User: A loop leucine on the target, 2-amino-4-hydroxy-6-hydroxymethyldihydropteridine diphosphokinase from Gammaproteobacteria, meets two helices of a 63-residue minibinder. What surrounds it?

Target: MARVYVGIGSNIEPERHIRAGLATLRQRFGSLTVSTTYANPAVGFVGDDFLNLVAGFDTELPIHVVAAELRDIEAAHRQRGDGSKFTPRALDLDLLLYDELVLRADGIQVPRDEITRYAFVLRPLAEVAGNRRHPLLGITFAELWAAFDQSRELLRPVILS

Starting binder: HPLTDQQIITIELLIRIARRALKEGKPGAIEHVISILENILKIIAGDNRFRRDSESRRYRRRR

Co-folded model of the target and the binder:
């Protein structure tokens, strides 16, 4: 059994795509621990806010299989658009952590760099995994969040309808 | 090799954690700060485990 955390984001019909994404994640991986969803104001364009959250689950699947499944789920949301790389992302699924593994190969990056870069990753991660340690830094995610400069990003909790 | 933006952000975060540990003065604070400094040194020294893989960067960025 490995503990996995996935960052989830959307800014195109975000409530619909996140709800569908969570349903597919449950179908593929089983029971999920799901954080609060946070709205992040859209930067550089008018439209829906980005919504971000984190889901956690246990799996017996190897990391490469998990990563491939996440890419397949993302692709299903892009393919309904037009399949082009210019199509705005309807659903982002980012592998953040796979147990305490450190791996930077084959398009996989765990622990993911964005964990310490963005409030919209760290805040929901700390909510569901706060007592766990960053595998490289040895600092708990709750401690990292407490020290994070929260004035740089304005996050608003939202309830998915 | 110059530090990346992400490495600089991580170092700044670690420095803030160290300042808080010293300000609070809890038992073990000095050992905690020393551990933080050791991790900062690993980042500056270019430890491959802290280097970003450009192939894996997918977060609403390149593509």

Expert: That leucine, L137, joins L136, I139, L144, A147 and F148 in a nonpolar target surface. Binder helix 1 lies along it, helix 2 and the following loop flank it, and arginine-rich helix 3 reaches toward target F120. Every structure and outcome here is computed, with no binding measured.

User: With the start as baseline, what do R16Y and R51Q do?

Expert: The variant ranks lower. Binder R16, in helix 1, hydrogen-bonds to the backbone of target A147, and the backbone of loop residue R51 bonds to target R104. The variant cannot be placed reliably, and neither swap can be singled out.

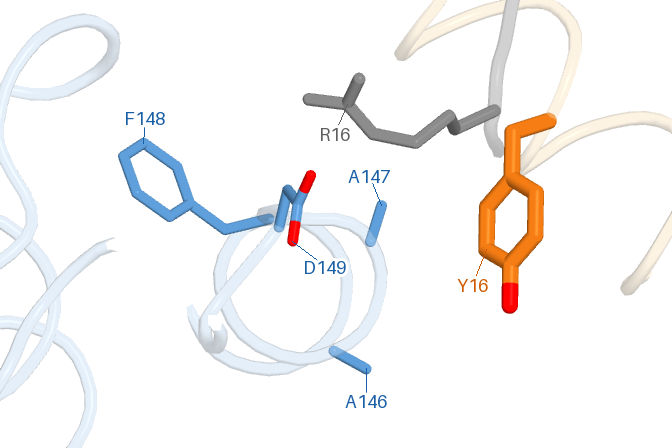
R16Y, with the old side chain gray, the new one orange, and target A146 to D149 blue. Here and below, any dashes link polar atoms that lie close in one sampled model; the text goes by what most predictions agree on, which may be fewer bonds.

User: What about I9M with F50Y?

Expert: They are predicted to be neutral. Either residue at binder position 9 rests against target R117. Binder Y50 keeps the loop's contact with target L136 and adds a hydrogen bond to its backbone, while the pose shifts without net gain.

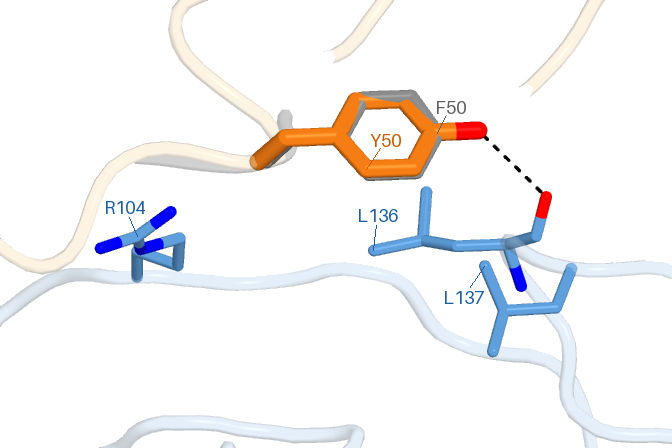
F50Y with target R104, L136 and L137.

User: And R16D with N39K?

Expert: This pair comes out behind in the prediction. Binder R16 and helix 2's N39 normally bond to the target backbone at A147 and L137. Disturbing those bonds may matter, but the new placement is too uncertain to tell.

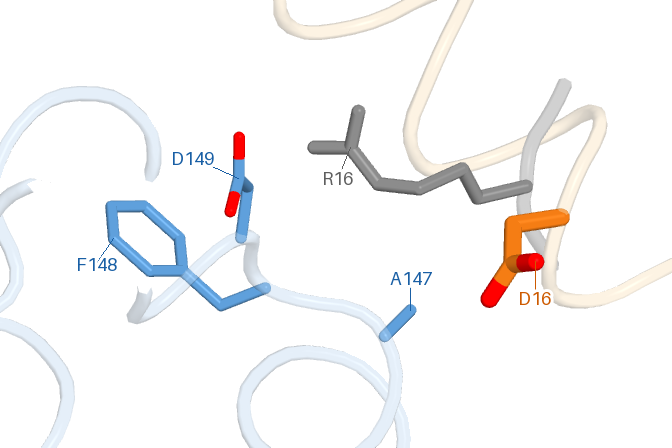
R16D with target A147, F148 and D149.

User: How do E38I and R51S fare?

Expert: They rank higher and become the baseline. Binder position 38 makes no lasting contact either way, while S51 gives up the backbone bond to target R104 and only grazes R104 and D113. The binder repositions, but these contacts don't explain the gain.

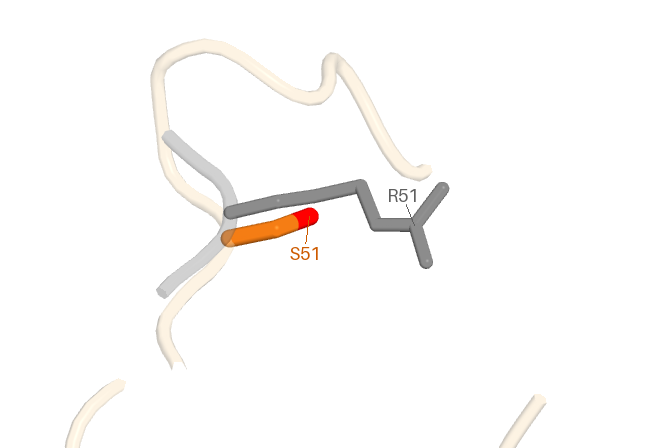
R51S, with no target residue near enough to draw.

User: What if S51E follows?

Expert: It is computed to be unfavorable. Both residues merely brush target R104 and D113, but binder Y59 loses its hydrogen bond to target D94 and its contact with E114. The cost may therefore arise indirectly, in helix 3.

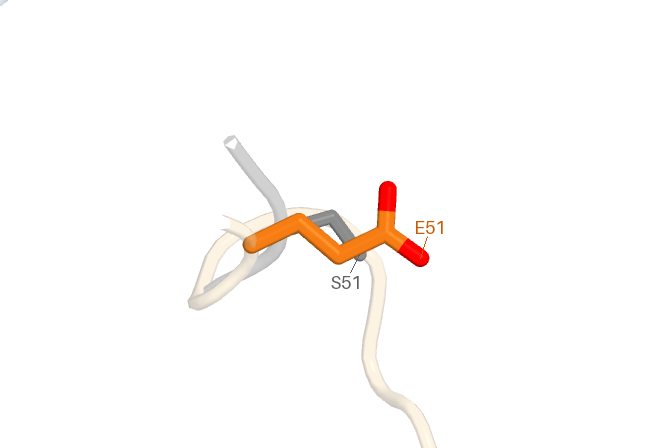
S51E, with no target residue within drawing range.

User: What about L13F with R62W?

Expert: The variant ranks far lower, with no dependable pose. Binder L13 nestles among target T116, L144, A147 and F148, and binder R62 lies against target F50 and F120. Either bulkier ring might crowd its site.

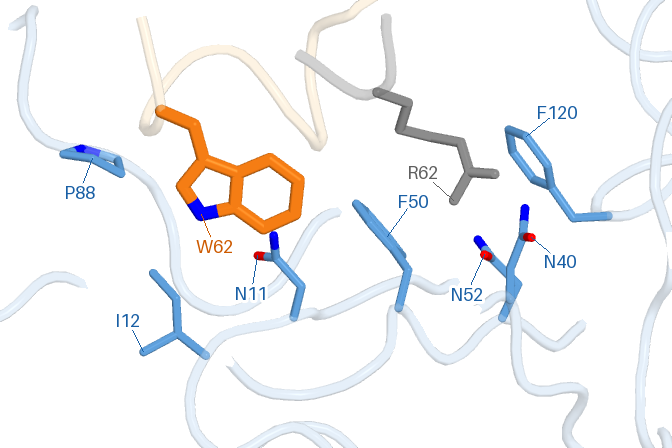
R62W laid onto the earlier pose, with target residues including F50, P88 and F120.

User: And N39V with R52S?

Expert: These come out ahead in the prediction, and both carry forward. Binder V39 trades a hydrogen bond to target L137's backbone for nonpolar contact with that leucine. In the loop, S52 hydrogen-bonds to target D113, which the long arginine hardly reaches. Either swap could be responsible.

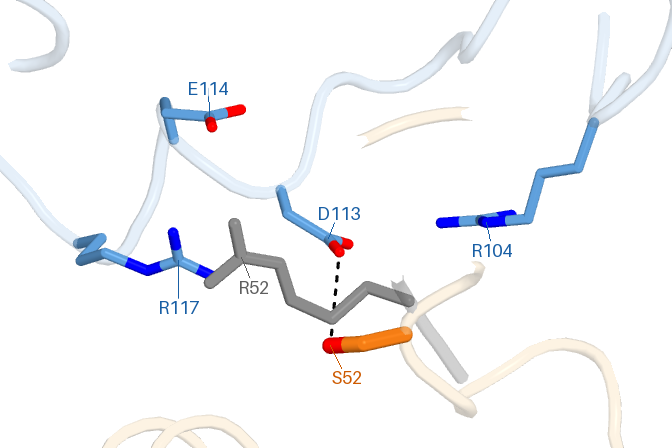
R52S with target R104, D113, E114 and R117.

User: What does the charge reversal E55R do?

Expert: It ranks level with the baseline. This binder loop position holds no consistent target contact with either charge. Binder R16 and I17 lose contact with target A147 and I139 respectively, at no evident cost.

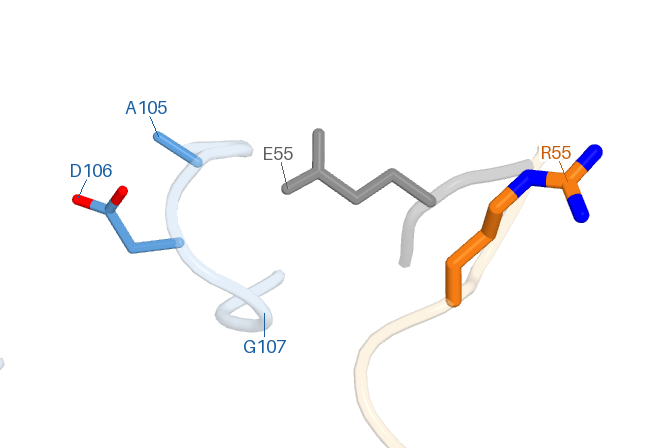
E55R with target A105, D106 and G107.

User: How about R61A in helix 3?

Expert: It is predicted to be neutral. Alanine removes a positive charge near target R89 and skims target F50, while binder S52 gains contact with target D113. That repulsion seems to matter little.

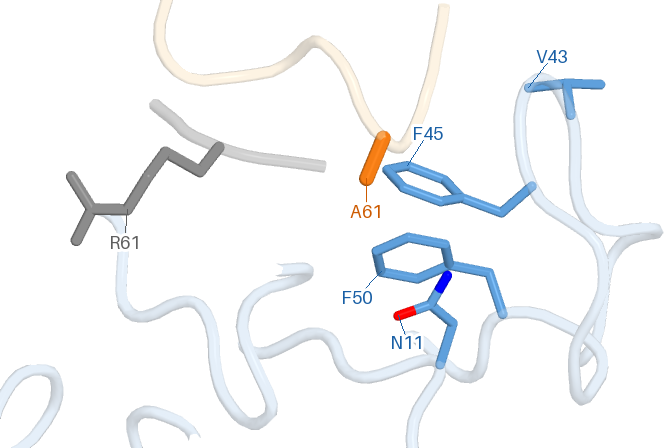
R61A, old binder laid onto the new pose, with target N11, V43, F45 and F50.

User: And S51E together with R61Q?

Expert: The ranking holds steady. Binder E51 bonds through its backbone to target R104, and Q61 sheds the charge near target R89, though binder R58 now approaches the similarly charged target R112. Both the partner swap and the baseline differ from the earlier S51E variant, so either might explain the tolerance.

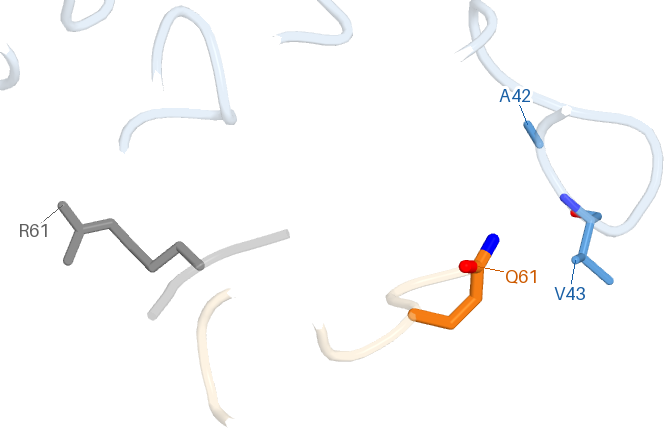
R61Q, old binder laid onto the new pose, with target A42 and V43.

User: What happens with I17M in helix 1?

Expert: It underperforms badly in silico. Binder I17 fits among target I139, E143, L144 and A147, whereas the methionine variant finds no trustworthy placement. A longer, more flexible side chain probably suits this spot poorly.

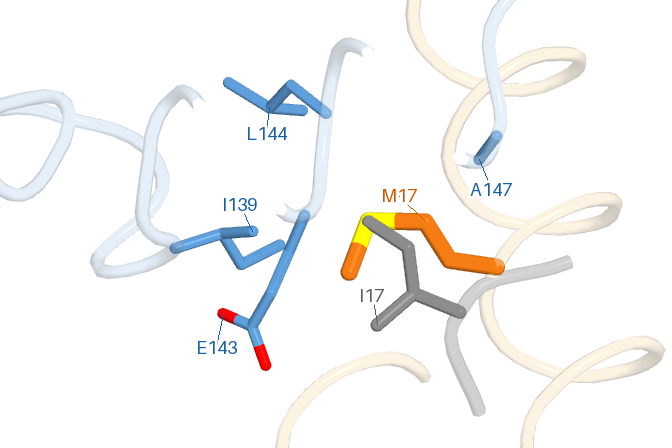
I17M with target I139, E143, L144 and A147.

User: And S56D in helix 3?

Expert: The swap is computed to be neutral. Binder D56 turns a glancing contact with target R112 into a salt bridge, but also sits near the negative target D94. Attraction and repulsion may cancel.

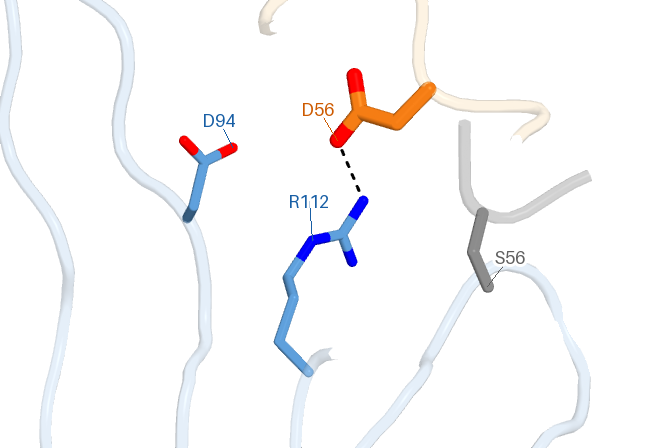
S56D, old binder laid onto the new pose, with target D94 and R112.

User: What about I17V?

Expert: It outperforms the baseline in silico and replaces it. Valine keeps isoleucine's target partners, while binder L14, R20 and H32 gain contact with target L137, A147 and E143 respectively. Still branched but one carbon smaller, it may let both helices settle closer.

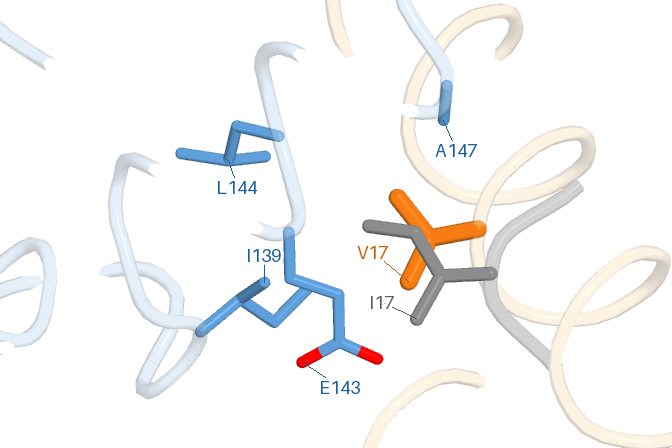
I17V with target I139, E143, L144 and A147.

User: How do L13F and R49N fare?

Expert: They are predicted to be strongly deleterious. Binder F13 keeps leucine's neighbors, but N49 lets go of target L136 and the pose moves. Binder Q6 loses its bonds to target D113 and T116, and new contacts, including a salt bridge from binder K26 to target E143, don't compensate. Both F13 variants fall far behind, suggesting the ring is too bulky, though neither isolates it.

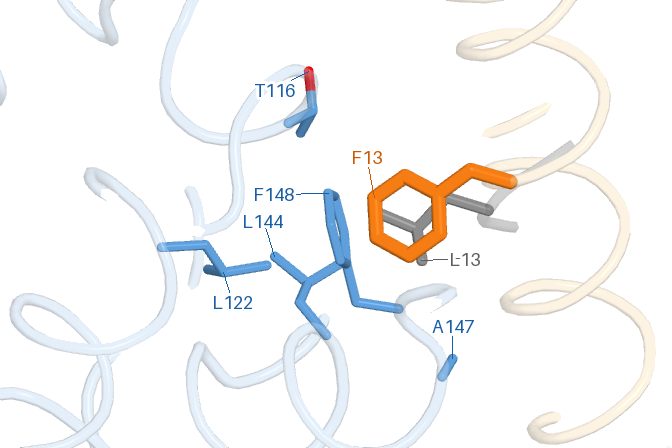
L13F with target T116, L122, L144, A147 and F148.

User: What does R20K do?

Expert: It ranks about the same. Lysine, in binder helix 1, still leans on target A146 but lacks arginine's bond to that backbone and its contact with A147. Those interactions appear dispensable.

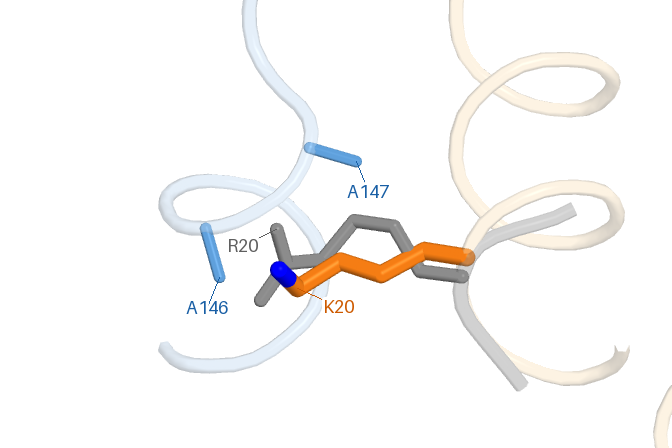
R20K with target A146 and A147.

User: And binder F50W with R61A?

Expert: The prediction puts them neither ahead nor behind. The larger W50 covers target L137 as well as L136, and A61 again removes the charge near target R89. The loop apparently accepts various aromatic rings here.

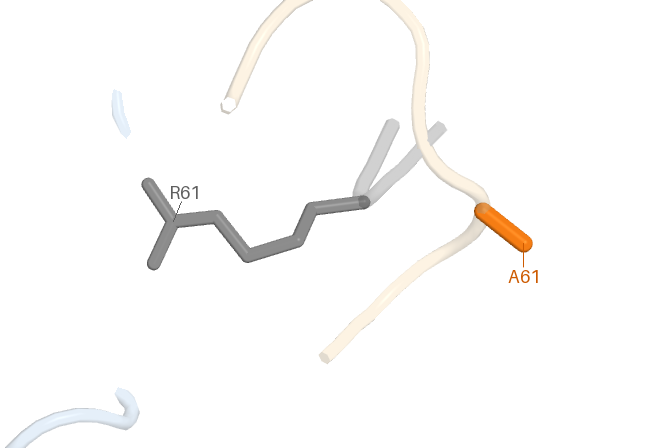
R61A, old binder laid onto the new pose, with no target residue close enough to show.

User: What about R49K with S56D?

Expert: Together they are computed to be neutral. Binder K49 stays against target L136 and adds a backbone bond to R104, while binder D56 pairs with target R112. Possibly offsetting this, binder Q6 loses a bond to target R117, and binder R58 loses packing against target D94.

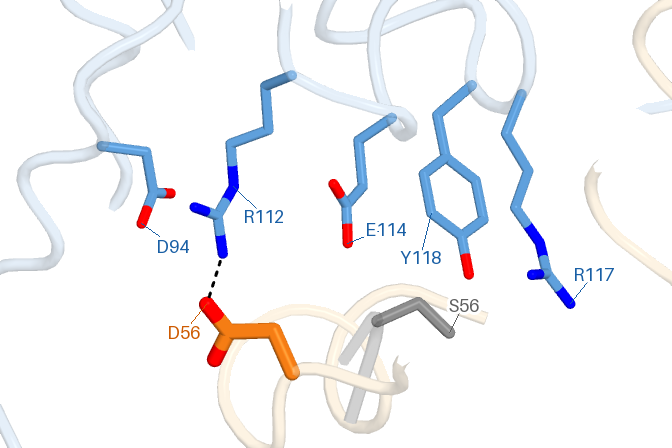
S56D with target D94, R112, E114, R117 and Y118.

User: Which design ranks highest overall?

Expert: The one carrying I17V, E38I, N39V, R51S and R52S. It comes out far ahead of the start, with a confidently predicted interface.

Final binder: HPLTDQQIITIELLIRVARRALKEGKPGAIEHVISILIVILKIIAGDNRFSSDSESRRYRRRR

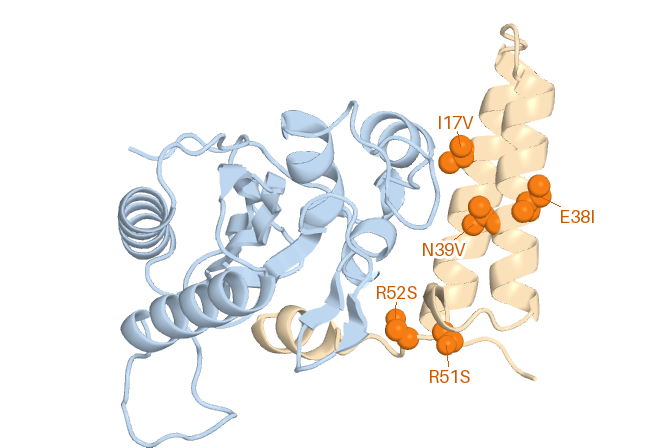
The final complex, target pale blue and binder pale orange, with side chains that differ from the start as orange spheres.

User: What does this target want from a binder?

Expert: The predictions favor compact nonpolar side chains on its hydrophobic surface. Binder L13 and V17 sit against target L144 and A147, binder T10, L14 and V39 surround target L137, and binder I36 meets target I139. Position 17 gives the cleanest comparison, with valine above isoleucine and methionine far below. In the binder loop, a long side chain at 49 and an aromatic at 50 cover target L136.

Polar groups frame this core in the model. Binder Q6 bonds to target D113, T116 and R117, binder H32 to target E143, and binder S52 to target D113. In helix 3, R58 forms salt bridges with target E74 and D94, while Y59 bonds to D94 and rests against target F120 and V121.

The predictions disfavor extra length at binder position 17 and probably extra bulk at 13. Replacing R16 also looks risky, although it changes only in paired swaps, and glutamate at 51 brings no benefit. Adding a peripheral salt bridge at 56 or removing the charge at 61 leaves the ranking about where it is.